Editing an antibody Fv against a Streptomyces DUF2007 domain-containing protein

A tyrosine at the end of a Phe-Gly-Ser-Pro-Tyr stretch marked the site on the target, a DUF2007 domain-containing protein from Streptomyces. None of the binders was made or assayed, and all structures and binding outcomes were computed.

Target sequence: MATTHEPQEADPYMATETLRAALGEAGIIFPSLGVDFGSPYLGLVQLGCVRADVAIRLAEHLRRGGPRSGQ

Starting Fv: VH: QVQLVQSGAEVKKPGASVKVSCKASGYTFTRSAIHWVRQAPGQGLEWMGNISPDNGNTNYAEKFKNRVTMTRDTSISTAYMELSRLRSDDTAVYYCARLDFYGTTDYWGQGTLVTVSS VL: DIVMTQSPLSLPVTPGEPASISCRSSQNLDGSDFKRAVEWYLQKPGQSPQLLIYKASNRFSGVPDRFSGSGSGTDFTLKISRVEAEDVGVYYCFQVLETPFTFGQGTKVEIK

In silico complex, binder last:
């Protein structure tokens, strides 16, 4: 069985765990991160709510860590 | 083999609360959600809500939102549904069912009869 | 709330003959990405419901190929190509597009 080109929409659990790991490397926790079971066939990942300072830290990390900005 | 085993039948008076348990085995408990569905005697199925054991997030049907609480204990792979301020029309069999992350509801518990009578 | 309307509500059948059950929704169940958010269940007498069909047309593991589902939008059908005695019970359609998730009223299939 091939998993070649059906990324986050094909497996929302794997997308959730991938994001959780990346956030953890940045010291960031989204307390309500998980698969969205309110529309289960849509393959959605629920990010939930975070404190404003957490959102700012994430934004700073993304700007510095991006391929062009953080290399 | 996926298995959902529910707690035993209960008899309650109006105004009381009931808490039904659903112990899961045969799969990774935190990868799936648990639906709660009830069936009044001689009637059809009624969805009450679901819970994700991963993070505890819930979706409740509006009809039950102010009376139902769904929780879980991941250390024992068990989901719970508590219904408060019971009335006689809450008499039903209460089912738990696994909702996998691909969106299918594939395995059901055996059901728990809750009888509410004065 | 999305209303799921089944017909017929009672379906007496002769073994070996086909059966067809209709489920109509009050809203389009294809969603924005055309995934059909409909499941079909059988509840045999005295048992818990069991999944037959998911995403409107996919047979669940272990379900005999005499069961098939079809449809899109608001109109969905479960067919049994040749009814067997073990197929008696109540059949439900179920929408999982949006909360509250809702069942049809049920179709009681029995041998005549």
């Amino acid at each position: 069985m091939a998993t070649t080109h059906e990324p986050q929409e094909a497996d929302p659990y794997m997308a959730t765990e991938t994001l959780r790991a990346a956030l953890g490397e940045a010291g960031i926790i989204f307390p309500s991160l998980g698969v969205d079971f309110g529309s289960p066939y849509l393959g959605l990942v629920q990010l939930g709510c975070v404190r404003a300072d957490v959102a700012i830290r994430l934004a700073e990390h993304l700007r510095r860590g991006g391929p062009r900005s953080g290399q | 083999q996926v298995q959902l085993v529910q707690s035993g039948a209960e008899v309650k008076k109006p105004g009381a609360s009931v808490k039904v348990s659903c112990k899961a085995s045969g799969y990774t408990f935190t990868r799936s959600a648990i639906h709660w569905v009830r069936q009044a005697p001689g009637q059809g199925l009624e969805w009450m809500g679901n819970i994700s054991p991963d993070n505890g997030n819930t979706n409740y049907a509006e009809k039950f939102k102010n009376r139902v609480t769904m929780t879980r204990d991941t250390s024992i792979s068990t989901a719970y549904m508590e219904l408060s301020r019971l009335r006689s029309d809450d008499t039903a069999v209460y089912y738990c069912a696994r909702l996998d992350f691909y969106g299918t509801t594939d395995y059901w518990g055996q059901g728990t009869l809750v009888t509410v009578s004065s | 709330d999305i209303v799921m309307t089944q017909s017929p509500l009672s379906l007496p059948v002769t073994p070996g003959e086909p059966a067809s059950i209709s489920c109509r929704s009050s809203q389009n169940l294809d969603g924005s990405d055309f995934k059909r958010a409909v499941e079909w269940y059988l509840q045999k007498p005295g048992q818990s419901p069991q999944l037959l069909i998911y995403k409107a047309s996919n047979r669940f593991s272990g379900v005999p190929d005499r069961f098939s589902g079809s449809g899109s939008g608001t109109d969905f059908t479960l067919k049994i190509s040749r009814v067997e005695a073990e197929d008696v019970g109540v059949y439900y359609c179920f929408q999982v597009l949006e909360t509250p998730f809702t069942f049809g009223q049920g179709t009681k299939v029995e041998i005549k």

Numbering ran sequentially along each chain and followed no antibody scheme. Initially, light-chain loops surrounded target Tyr41, heavy-chain loops covered target Phe37 and Tyr13, and both chains met at target Pro40. Each step was made on and compared with the working design, the best so far.

Step 1, heavy-chain Ser32→Tyr/light-chain Val96→Ala, did essentially nothing to predicted binding. The alanine kept target Tyr41 but lost Pro40, and the new tyrosine found no steady partner. Contacts gained elsewhere with target Thr4 and His5 may have offset the losses. Neither edit was kept.

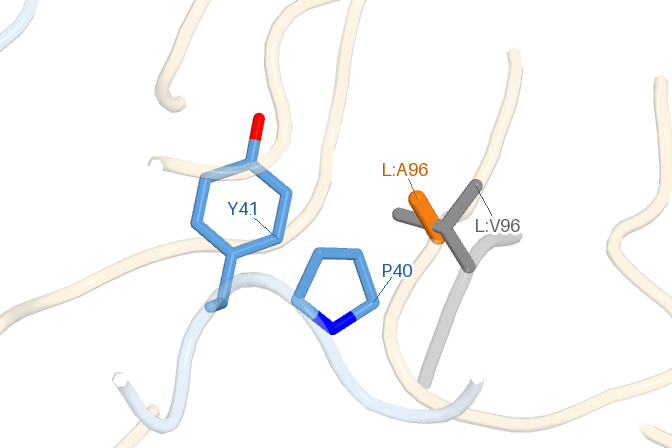
Light-chain Val96→Ala beside target Pro40 and Tyr41, with the old side chain gray, the new one orange and target residues blue. The close-ups each come from a single predicted structure, whose polar contacts are dashed; the text goes by what most predictions agree on, which may be fewer bonds.

In step 2, heavy-chain Ser32→Val/Asp54→Tyr, predicted binding fell sharply, and the pair was dropped. Asp54 had formed a salt bridge with target Arg20, despite lying near the like-charged Glu17. Losing that bridge may have been costly, but the variant could not be placed reliably on the target.

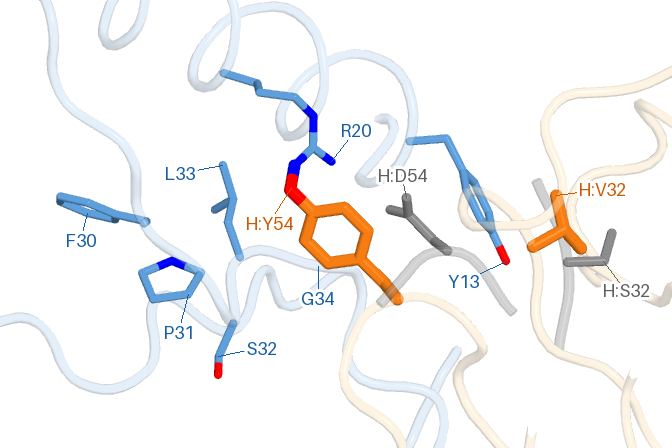
Heavy-chain Ser32→Val/Asp54→Tyr, with target Tyr13, Arg20 and Phe30 through Gly34.

Step 3 evaluated light-chain Lys35→Leu/Glu98→Tyr, which hurt modelled binding and was discarded. Lys35 had hydrogen-bonded to the backbone of target Tyr41, while Glu98 only grazed target Gly38. No dependable complex emerged, so the cause remained open.

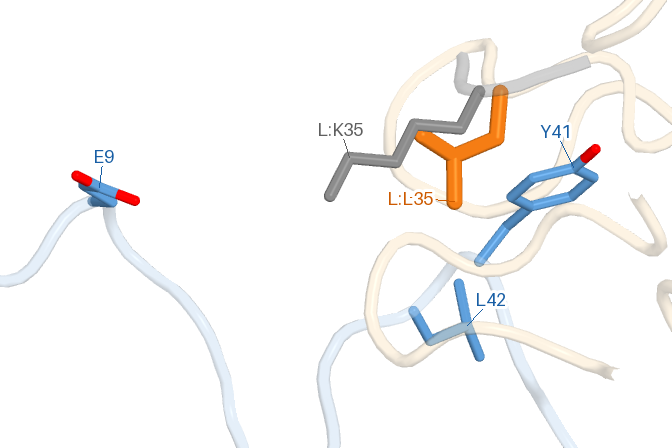
Light-chain Lys35→Leu, with target Glu9, Tyr41 and Leu42.

Step 4, heavy-chain Ser52→Asn/light-chain Gly31→Val, was computed to be affinity-enhancing. Asn52 still rested against target Phe37, and its longer polar side chain added a hydrogen bond to the backbone of target Val35. Val31 laid a nonpolar surface against target Tyr41, where glycine had made no lasting contact. Either gain could have been responsible, and both edits entered the working design.

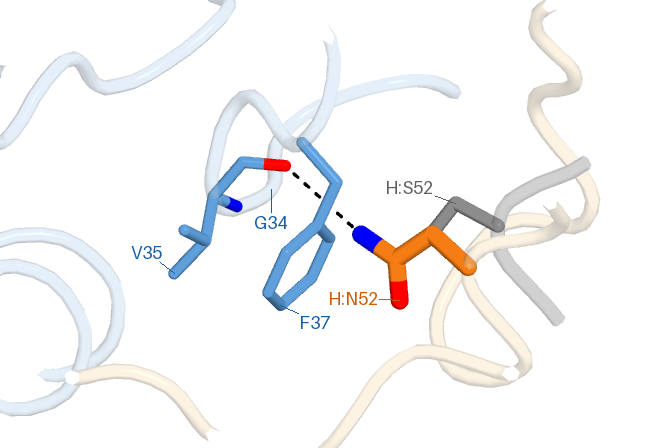
Heavy-chain Ser52→Asn, with target Gly34, Val35 and Phe37.

Step 5, heavy-chain Asn50→Lys/Asn57→Val with light-chain Phe101→Arg, appeared to hurt predicted binding badly and was rejected. The asparagines had hydrogen-bonded to the target's Phe37 backbone and Gln46, and the phenylalanine had covered target Gly38 and Pro40. Two long cations plausibly fitted poorly there, although the resulting structure was too uncertain to interpret.

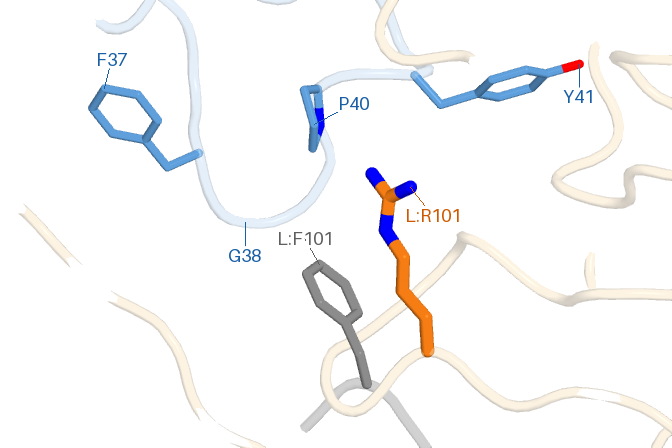
Light-chain Phe101→Arg, with target Phe37, Gly38, Pro40 and Tyr41.

The effect of step 6, heavy-chain Thr30→Asn/Phe101→Tyr with light-chain Lys35→Phe, was to reduce predicted binding. Tyr101 kept target Asp11 but exchanged Tyr13 for Pro12 and Phe37. Phe35 lay against target Tyr41 without the lysine's hydrogen bond or its salt bridge to target Glu9, and Asn30 stayed peripheral. The loss could not be assigned to one edit, and none was kept.

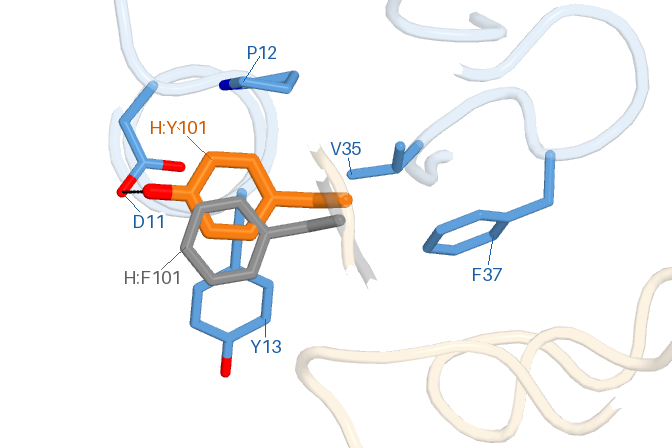
Heavy-chain Phe101→Tyr, with target Asp11, Pro12, Tyr13 and Phe37.

With step 7, heavy-chain Asn57→Ala/Gly103→Arg, modelled binding dropped steeply. Arg103 reached target Asp11 and Tyr13, forming a salt bridge with the former, but heavy-chain Leu99 lost target Phe37 and Pro40. Ala57 gave up the hydrogen bond to target Gln46, which heavy-chain Asn55 took over. The new charge pair apparently could not repay the lost packing, and the edits were discarded.

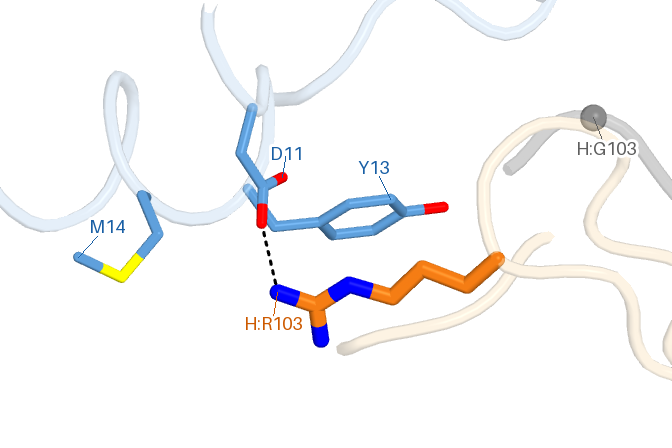
Heavy-chain Gly103→Arg, with target Asp11, Tyr13 and Met14 and the old binder laid onto the new pose.

Step 8 examined heavy-chain Gly103→Leu/light-chain Phe101→Leu, which weakened predicted binding and was set aside. Leu103 found no stable contact, and Leu101 retained target Pro40 but not Gly38, both of which the ring had covered. Heavy-chain Leu99 again left target Phe37 and Pro40, suggesting that a bulky replacement for the glycine disturbed its loop.

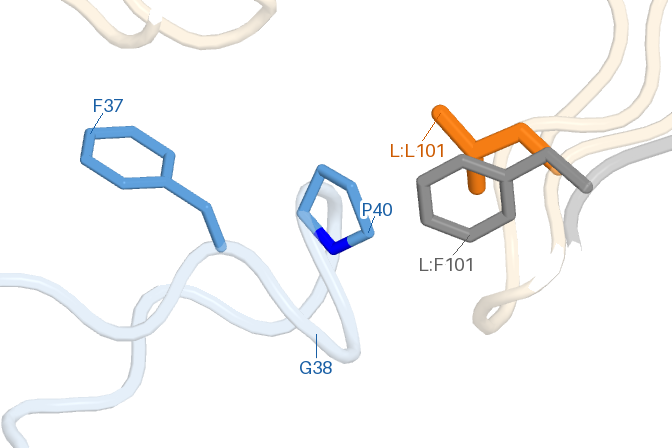
Light-chain Phe101→Leu, with target Phe37, Gly38 and Pro40.

Step 9, heavy-chain Asn52→Met/light-chain Glu39→Ile, was predicted to be strongly affinity-reducing and was not retained. The old residues had hydrogen-bonded to the target's Val35 backbone and Tyr41, respectively. Nonpolar side chains could not supply those bonds, a possible explanation that no reliable structure was available to support.

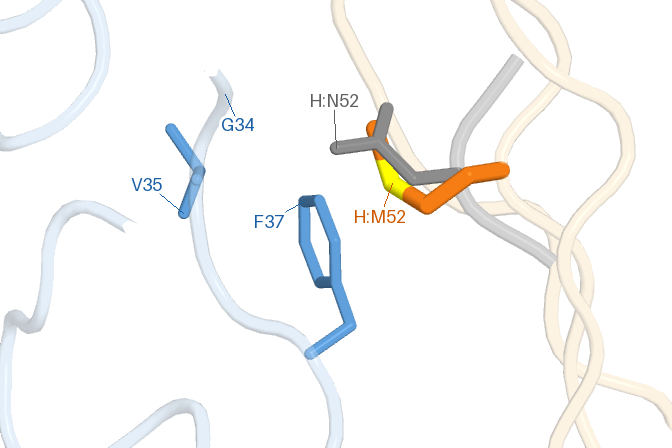
Heavy-chain Asn52→Met, with target Gly34, Val35 and Phe37.

Step 10, heavy-chain Phe101→Val with light-chain Leu97→Ala/Thr99→Ala, helped binding in the prediction. Val101 sat against target Pro12 and Phe37 instead of Asp11 and Tyr13. Ala99 kept its contact with target Gly38 and added a hydrogen bond between their backbones, while Ala97 remained marginal. Smaller side chains may have let the loops settle closer, and all three were carried forward.

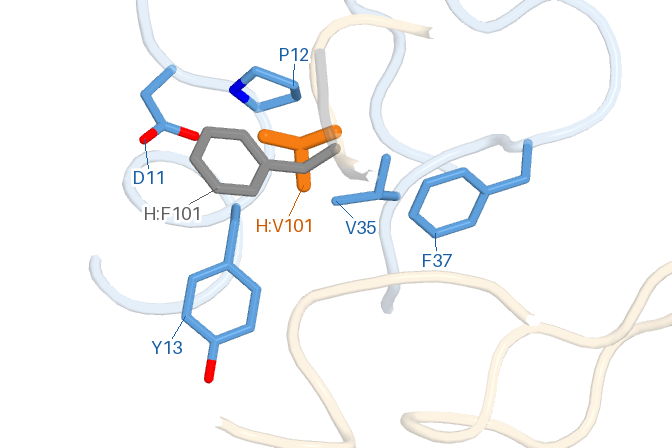
Heavy-chain Phe101→Val, with target Asp11, Pro12, Tyr13 and Phe37.

Step 11, heavy-chain Asp100→Tyr/light-chain Asp33→Asn, reduced expected binding relative to the working design. Neither position made much contact before or after. However, heavy-chain Leu99 lost target Phe37 and Pro40, and light-chain Val31 lost target Tyr41, so the harm was probably indirect. Both edits were dropped.

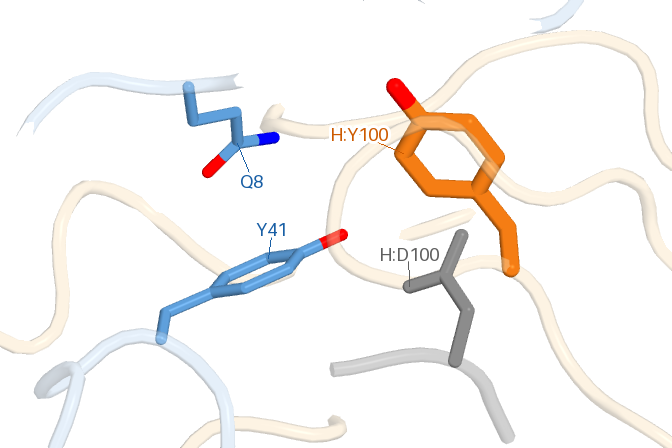
Heavy-chain Asp100→Tyr, with target Gln8 and Tyr41 and the old binder laid onto the new pose.

In step 12, light-chain Lys35→Asn/Val96→Ile/Glu98→Gln, predicted binding stayed about level. Asn35 still touched target Tyr41 but lost the hydrogen bond to it and the salt bridge to Glu9. Ile96 extended its packing to target Pro40, perhaps compensating, and Gln98 remained at the fringe. The working design was unchanged.

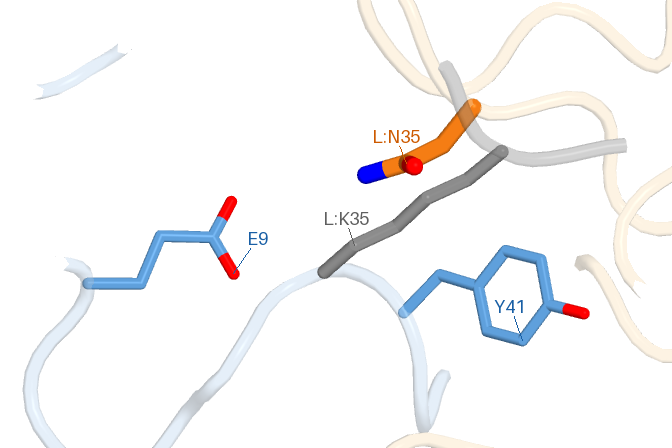
Light-chain Lys35→Asn, with target Glu9 and Tyr41.

Step 13 assessed light-chain Ser32→Lys/Val96→Leu, which improved modelled binding. Lys32 leaned on target Leu42, where serine had lacked a steady contact. Leu96 spanned target Pro40 and Tyr41, whereas valine had reached only the latter. Broader coverage of this nonpolar patch probably accounted for the gain, and both edits were adopted.

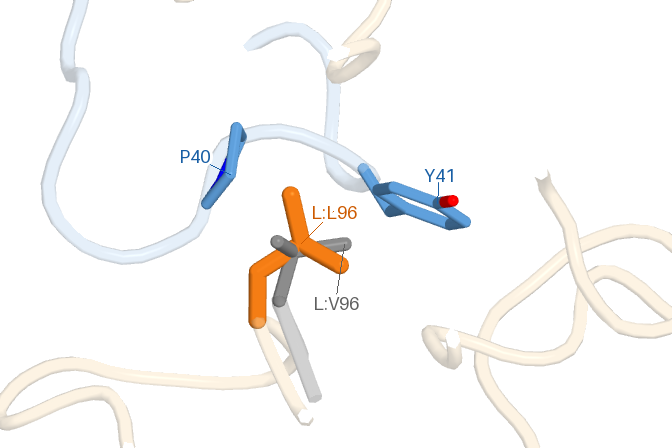
Light-chain Val96→Leu, with target Pro40 and Tyr41.

Step 14, heavy-chain Asn55→His/light-chain Ala97→Pro, was computed to be severely affinity-reducing and was rejected. Asn55 had touched target Ser32 and hydrogen-bonded to its backbone, while Ala97 skimmed target Gly38 through Pro40. Histidine may have broken that bond, or proline may have distorted its loop, but no trustworthy pose was obtained.

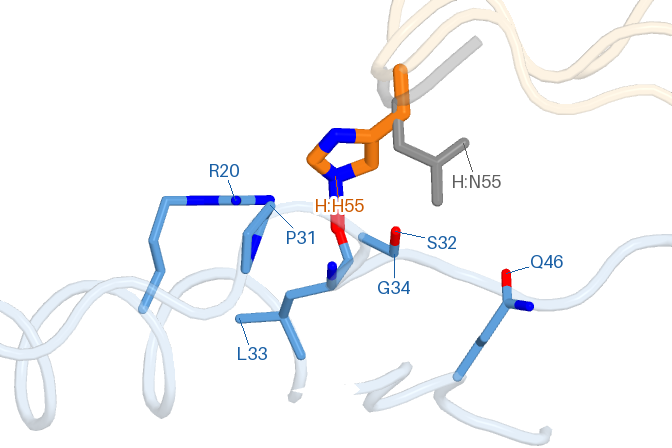
Heavy-chain Asn55→His, with target Arg20, Ser32, Leu33 and Gln46.

Step 15, heavy-chain Ser32→Tyr/light-chain Lys35→Asp, seemed not to matter for predicted binding and was not kept. Tyr32, like the serine, only brushed target Phe37. Asp35 stayed against target Tyr41 but lost the salt bridge to Glu9, which suggested, as in step 12, that this bridge was dispensable.

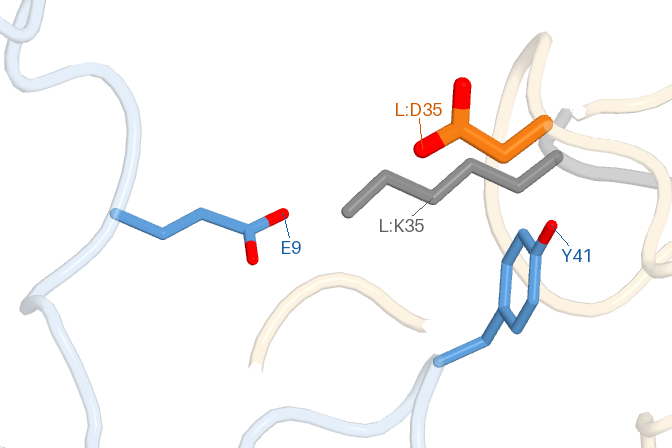
Light-chain Lys35→Asp, with target Glu9 and Tyr41.

The best design overall came from step 13, with a confidently modelled interface and far better predicted binding than the start. It carried heavy-chain Ser52→Asn/Phe101→Val and light-chain Gly31→Val/Ser32→Lys/Val96→Leu/Leu97→Ala/Thr99→Ala.

Final Fv: VH: QVQLVQSGAEVKKPGASVKVSCKASGYTFTRSAIHWVRQAPGQGLEWMGNINPDNGNTNYAEKFKNRVTMTRDTSISTAYMELSRLRSDDTAVYYCARLDVYGTTDYWGQGTLVTVSS VL: DIVMTQSPLSLPVTPGEPASISCRSSQNLDVKDFKRAVEWYLQKPGQSPQLLIYKASNRFSGVPDRFSGSGSGTDFTLKISRVEAEDVGVYYCFQLAEAPFTFGQGTKVEIK

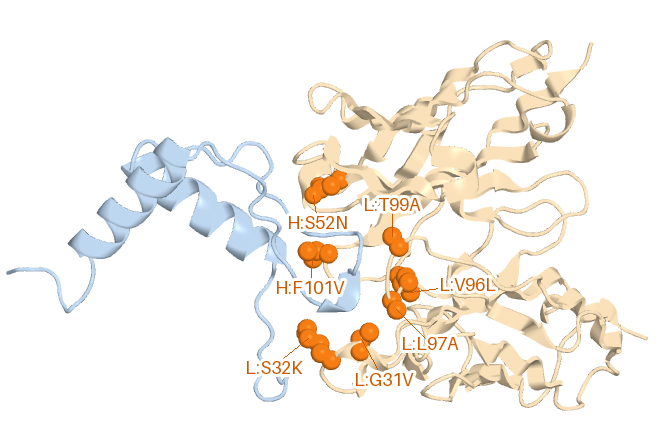
The final complex, with the target pale blue, the binder pale orange and side chains that differ from the start as orange spheres.

The predictions favored close, largely nonpolar packing along target Phe37 through Leu42. Light-chain Val31, Lys32 and Leu96 together covered target Pro40 through Leu42, the ring of light-chain Phe101 covered target Gly38 and Pro40, and heavy-chain Leu99 bridged target Phe37 and Pro40. Compact side chains suited heavy-chain 101 and light-chain 97 and 99. Beside this core, the favored residues were short and polar: heavy-chain asparagines 50, 52, 55 and 57 bonded to the target backbone and Gln46, and heavy-chain Asp54 paired with target Arg20.

Because edits always came in groups, these preferences remained inferences. Light-chain 35 appeared to accept polar residues of either charge or none, whereas both variants with a hydrophobic residue there fared worse. The predictions argued against replacing the heavy-chain polar contacts or light-chain Glu39 with hydrophobic groups, putting charge into the nonpolar core, and adding bulk at heavy-chain 100 or 103, which each time coincided with heavy-chain Leu99 losing its hold on target Phe37 and Pro40.